The target, a YcgL domain-containing protein from Gammaproteobacteria: MSTAVVKCRVLRCARQDEMYIYLRDDLSEDDIPEALRKRTGRLEEVMQLELSAARKLARVNVLDVMQKLESDGVFLQMPPDGRINAPLHFGD

The starting design, a 77-residue minibinder: SLARIFRDAENGEYSLLGERLKAYLRRKGTRNLRFIREALRRLERFIEKAEREQKPEAAGQGIKVFRALARHYRRLQ

Predicted starting complex, target first:
Amino acid sequence: MSTAVVKCRVLRCARQDEMYIYLRDDLSEDDIPEALRKRTGRLEEVMQLELSAARKLARVNVLDVMQKLESDGVFLQMPPDGRINAPLHFGD
Amino acid sequence: SLARIFRDAENGEYSLLGERLKAYLRRKGTRNLRFIREALRRLERFIEKAEREQKPEAAGQGIKVFRALARHYRRLQ
């Protein structure tokens, strides 16, 4: 029987707007391949998440994420079209 | 208005939340603490709702915007 649920942590990339790493719950940030870590920079945990076929994600197919997490332990979600390095500052 | 900005974000249009809020505060005064505090309160509620509904992309955008506005607010204290 394939796994019906995949537990993971969602990490945002501090320097890359709307770029996320999904990391399987049994892994740490040190398990993320170096080439990928160079693309993401600093990571900040957003939430812990339990993925199943019934869950909807806003920008990606949950089954694709689950498959990648099962095989590789890590899934990189790229931002939608637009600016990747768009820092936000309030004030002048 | 703040209500419209956050209603749109809750309906999925959260990618522009930060920029819309920045534009709003520029119109109302970037040093007006009452508007900033209200915006921070609505950001907290938005993040909490996104977390309850397990919507990581929305929560992540909310957290980004909250941290930036909170930093600005702290500098005004």

The site combined target strands, including V10, Y20 and the stretch around V46 and M47, with loops bearing D17, E18, R59 and L88 to D92. The binder faced it mainly through helices 2 and 4. All structures and outcomes described here were computed, not measured.

## Variant 1: K55->Q

Binder K55, in the loop before helix 4, only grazed target M47. Against the running best, K55->Q was predicted to leave binding about unchanged, and it was not kept. Glutamine made the same marginal contact, suggesting that the charge here mattered little.

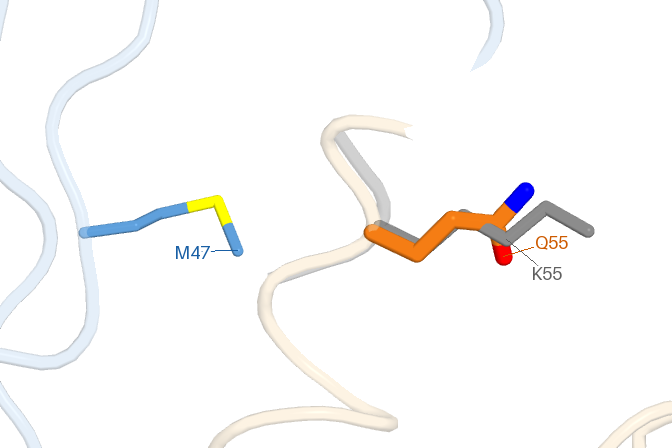
K55->Q beside target M47, with the old side chain in gray, the new one in orange and the target in blue. Dashes in these pictures mark polar contacts in a single prediction; the text goes by what most predictions agree on, which may be fewer bonds.

## Variant 2: K22->M

Binder K22, on helix 2, hydrogen-bonded to the backbone of target H89 and lay against F90. K22->M amounted to a large downgrade in predicted binding and was dropped. Methionine touched target L88, H89 and F90, but the hydrogen bond was gone, as was the more distant one from binder E57 to the backbone of target R59. Nonpolar contact apparently could not stand in for lysine's amino group.

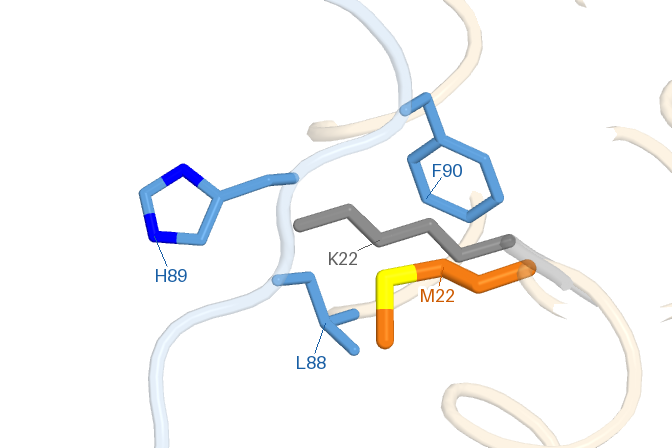
K22->M with target L88, H89 and F90.

## Variant 3: S15->R

Binder S15, on helix 2, hydrogen-bonded to target E18 and R59. Of the running best and the S15->R variant, the better predicted binder was the variant, which became the new running best. Arginine formed a salt bridge with target E18 and reached P80, while binder R26 gained a salt bridge to target D92. These charge pairs probably outweighed the cost of lying near the positive R59 of the target.

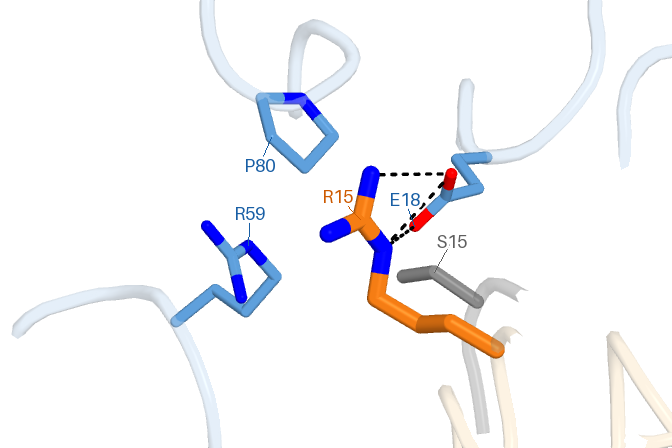
S15->R among target E18, R59 and P80.

## Variant 4: K22->Y/R67->Y

Binder K22 held target H89 and F90 and by now also paired with D92, while binder R67, on helix 4, formed a salt bridge with target E44. K22->Y/R67->Y yielded a binder expected to grip far less firmly than the running best, and it was set aside. Neither tyrosine could be placed with confidence. Removing positive charges opposite acidic residues was a plausible cause, though the effects of the replacements could not be separated.

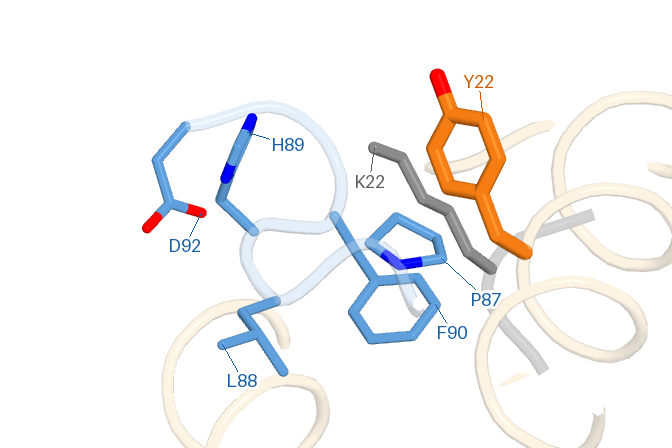
K22->Y with target P87, L88, H89, F90 and D92.

## Variant 5: A59->S

Binder A59, on helix 4, lightly brushed target V46 and M47. Against the running best, A59->S was predicted to give a poorer binder, so alanine stayed. Serine touched the same residues just as lightly, but binder R26 lost its salt bridge to target D92 and binder P56 parted from target L57. A hydroxyl may have been poorly suited to these nonpolar neighbors.

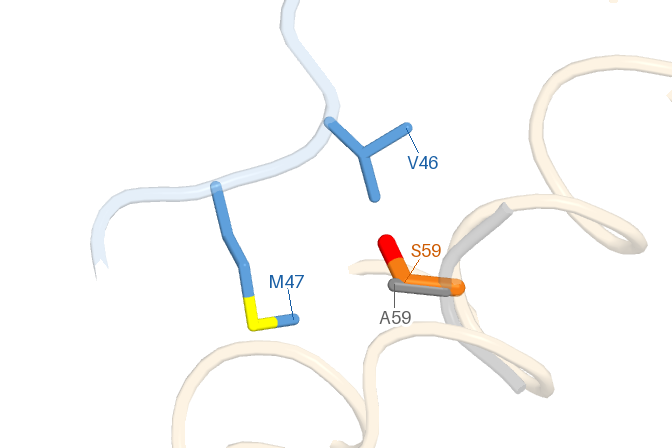
A59->S next to target V46 and M47.

## Variant 6: R67->H

Binder R67 rested against target E44 in a salt bridge. R67->H counted as an upgrade to predicted binding and was carried forward. Histidine stayed against E44 and hydrogen-bonded to it, although the bridge from binder R26 to target D92 disappeared. A compact polar side chain may have met E44 with less loss of flexibility, or put less positive charge near target R12.

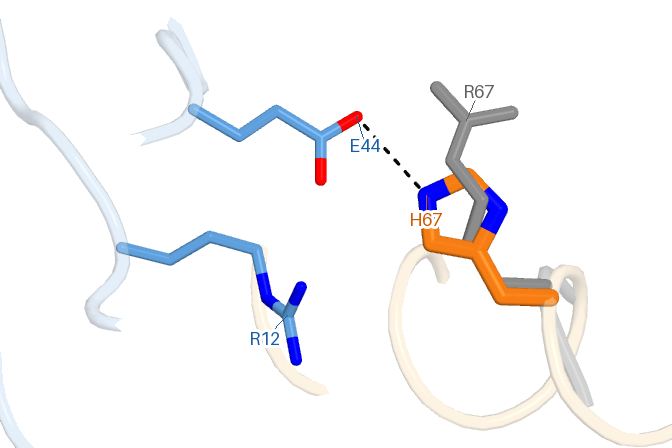
R67->H with target R12 and E44.

## Variant 7: H67->W

Binder H67 touched target E44 and shared a hydrogen bond with it. Between the running best and the H67->W variant, the better predicted binder was by far the running best, which was retained. No reliable bound arrangement emerged for tryptophan. Its larger ring may not have fitted where histidine and the flexible arginine had, but there were no dependable contacts to confirm this.

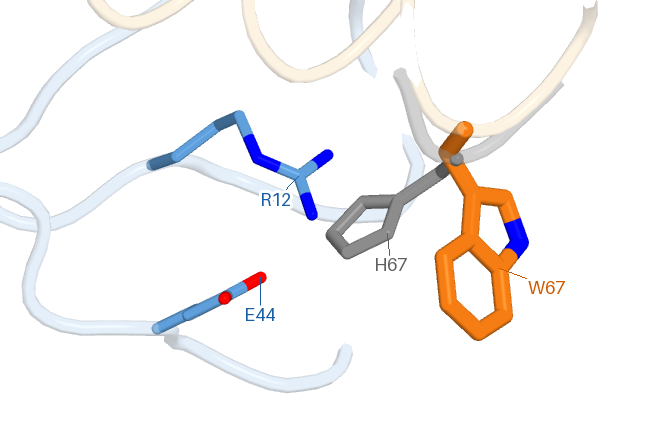
H67->W with target R12 and E44.

## Variant 8: V65->N

Binder V65, on helix 4, sat against target L88 and F90. V65->N yielded a binder modelled to hold the target less firmly than the running best, and it was not adopted. Asparagine kept the contact with L88 but lost F90. A polar amide was probably a poor substitute for valine's methyl groups in this hydrophobic cluster.

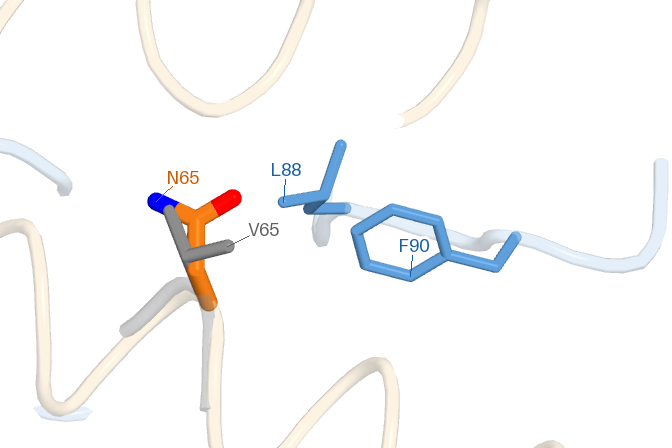
V65->N beside target L88 and F90.

## Variant 9: A59->L

Binder A59 still made only faint contact with target V46 and M47. Against the running best, A59->L was predicted to leave a much poorer binder and was discarded. Leucine did press against both residues, but binder E51 lost target M47 and binder I63 lost target R12. The added bulk may have displaced its neighbors. Together with the serine result, this suggested that the position suited a side chain both small and nonpolar.

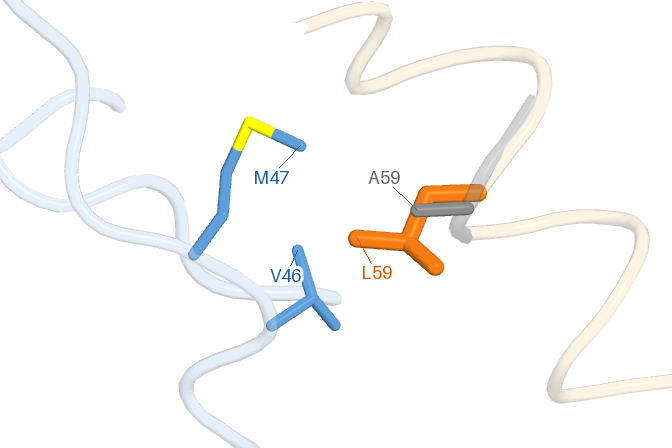
A59->L next to target V46 and M47.

## Variant 10: K22->M/A68->E

Binder K22 engaged target H89, F90 and D92, and binder A68, on helix 4, lay against target L88 and F90. K22->M/A68->E was a large downgrade to computed binding, and neither replacement was kept. Both new side chains touched L88 and F90, but lysine's hydrogen bond and salt bridge were lost. A carboxylate against hydrophobic residues may have added a penalty, yet K22->M alone had fared very badly in the starting design, so the share due to A68->E was unknown.

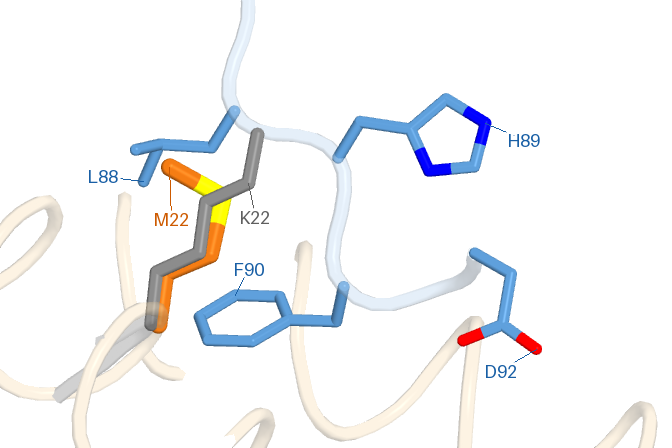
K22->M with target L88, H89, F90 and D92.

## Variant 11: E57->Q/K64->E

On helix 4, binder E57 hydrogen-bonded to target Q77 and the backbone of A58 and R59, while binder K64 formed a salt bridge with target D17. Of the two designs, the running best was predicted to bind far better than the E57->Q/K64->E variant, and it stayed in place. The positions of the new side chains were uncertain. Glutamate at 64 could have repelled target D17, and glutamine at 57 could have accepted backbone hydrogen bonds less well, but neither effect was isolated.

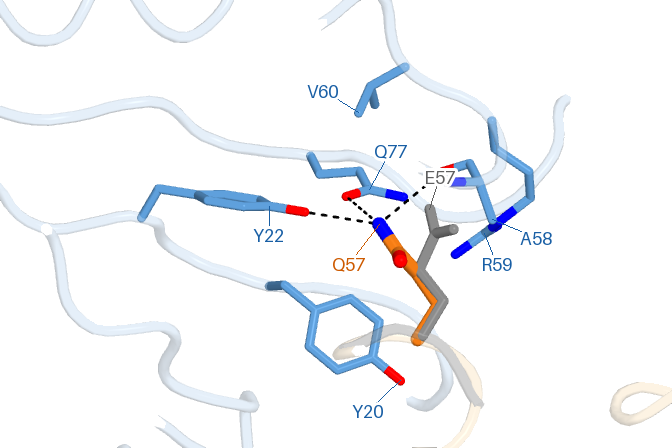
E57->Q amid target Y20, Y22, A58, R59, V60 and Q77.

## Variant 12: G60->E/K64->R

Binder G60, on helix 4, lay just within reach of target R12, Y20 and V46, and binder K64 paired with target D17. G60->E/K64->R yielded a binder with a far weaker predicted grip than the running best and was rejected. The modelling gave no trustworthy placement for either residue. Since arginine preserved the charge at 64, crowding by glutamate at 60 was a reasonable suspicion, though either replacement could have been responsible.

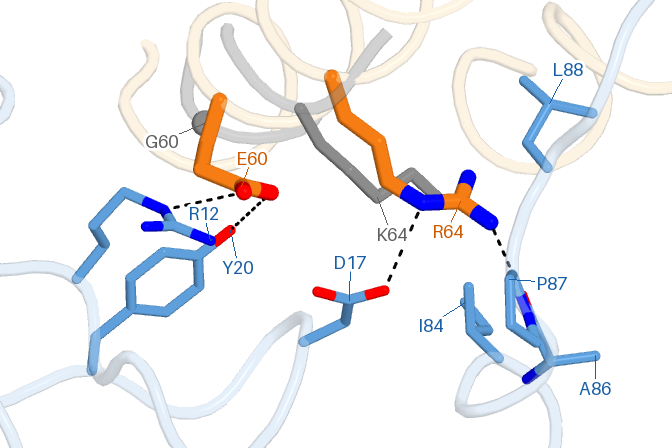
G60->E/K64->R with target R12, D17, Y20, I84, A86, P87 and L88.

## Variant 13: T30->N/E51->K

Binder T30, in a loop, touched target G91, and binder E51, on helix 3, leaned on target M47. Against the running best, T30->N/E51->K was predicted to make a better binder, and both replacements were carried forward. Each preserved the earlier contact, and lysine added a hydrogen bond to the backbone of target V46. Unlike glutamate, lysine can donate to a backbone carbonyl, which may have helped, but the gain could be assigned only to the pair.

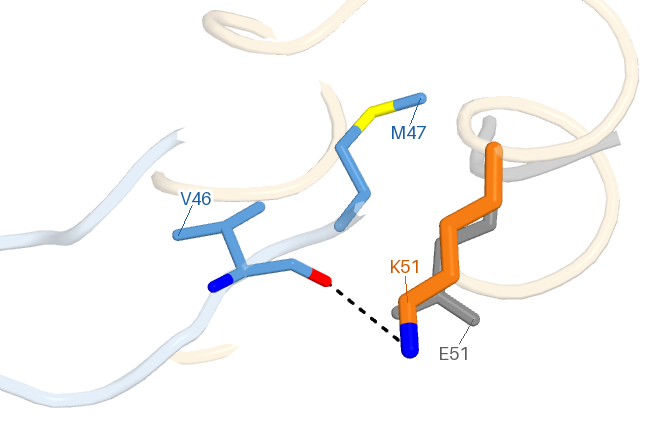
E51->K beside target V46 and M47.

## Variant 14: H72->Y

Binder H72, on helix 4, rested on target F90 and G91. H72->Y came out roughly neutral for predicted binding, so histidine remained. Tyrosine covered the same residues, and a new hydrogen bond from binder Q54 to the backbone of target Q48 brought no evident net benefit. Either ring seemed able to supply the contact here.

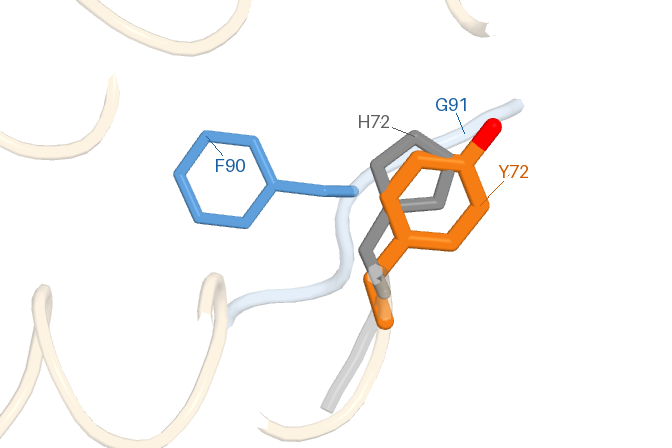
H72->Y against target F90 and G91.

## Variant 15: P56->M

Binder P56, at the start of helix 4, nestled among target V10, M47, L49 and L57. Of the running best and the P56->M variant, the stronger predicted binder was the running best, and proline was kept. Methionine retained target V10 and M47 but traded L49 and L57 for Y20 and Y22. Binder E57 also exchanged its hydrogen bond to the backbone of target R59 for a salt bridge with that residue, and came close to the negative target E18. Proline's compact ring probably both fitted the patch and positioned its neighbor.

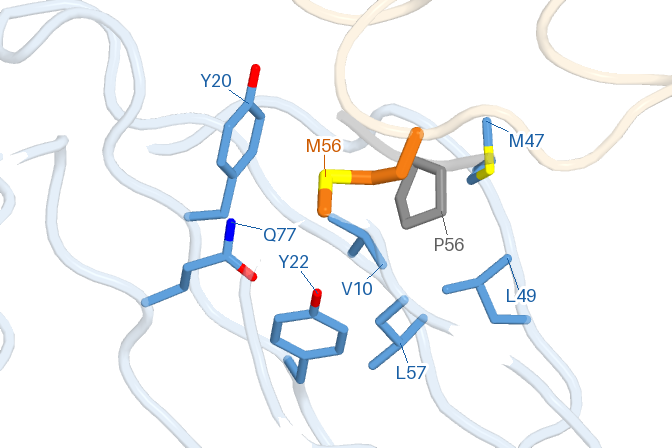
P56->M among target V10, Y20, Y22, M47, L49, L57 and Q77.

## Variant 16: R15->M/E57->I

Binder R15 formed a salt bridge with target E18, and binder E57 hydrogen-bonded to target A58, R59 and Q77. R15->M/E57->I yielded a binder expected to grip less firmly than the running best, and it was not taken up. Methionine still touched target E18 and isoleucine lay against target Y20 and Q77, but the polar bonds at both positions were gone. Binder Q61 switched its hydrogen bonding from target D17 to Y20. The new contacts apparently did not repay the losses, though the cost of each replacement was unresolved.

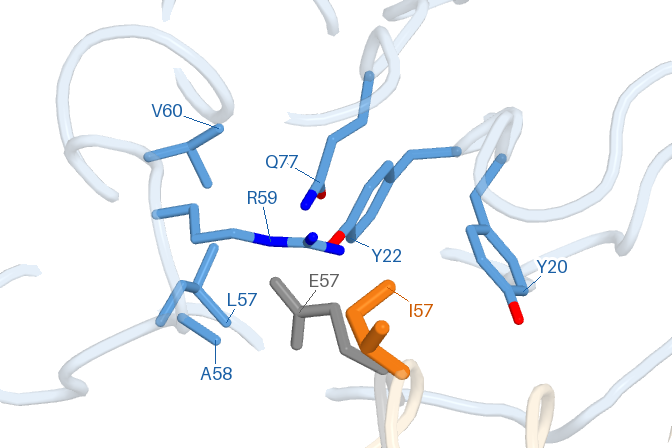
E57->I amid target Y20, Y22, L57, A58, R59, V60 and Q77.

## The overall best and what the target favored

The best design carried S15->R/T30->N/E51->K/R67->H. It was predicted to bind far better than the start, with a confidently modelled interface.

Its sequence: SLARIFRDAENGEYRLLGERLKAYLRRKGNRNLRFIREALRRLERFIEKAKREQKPEAAGQGIKVFHALARHYRRLQ

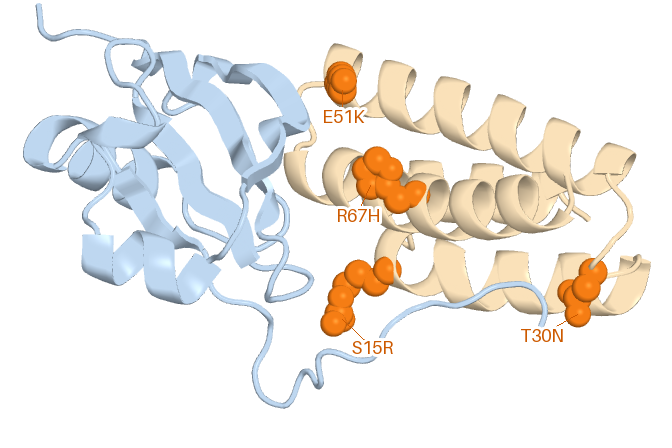
The whole final complex, with the target in pale blue, the binder in pale orange and the side chains that differ from the start as orange spheres.

The predictions favored a binder that covered two hydrophobic areas. Binder L21, L25, V65, A68, L69 and H72 gathered around target F90, with valine preferred to asparagine at 65 and either histidine or tyrosine serving at 72. On the patch formed by target V10, M47, L49 and L57, they favored proline at binder position 56, with a small, nonpolar alanine nearby at 59.

Around those areas, they favored polar side chains with specific partners: lysine at binder 22 for the target's H89 backbone and D92, arginine at 15 for target E18, and histidine at 67 for target E44. Binder N30 and K51 were favored as a pair. Keeping binder E57 for the target's A58 and R59 backbone, K64 for target D17, and glycine at 60 also looked preferable, although that evidence came only from combined replacements.

The predictions disfavored bulk at binder 59, tryptophan at 67, polar groups at 59 or 65, methionine at 56, and giving up the polar bonds of K22 for nonpolar contact.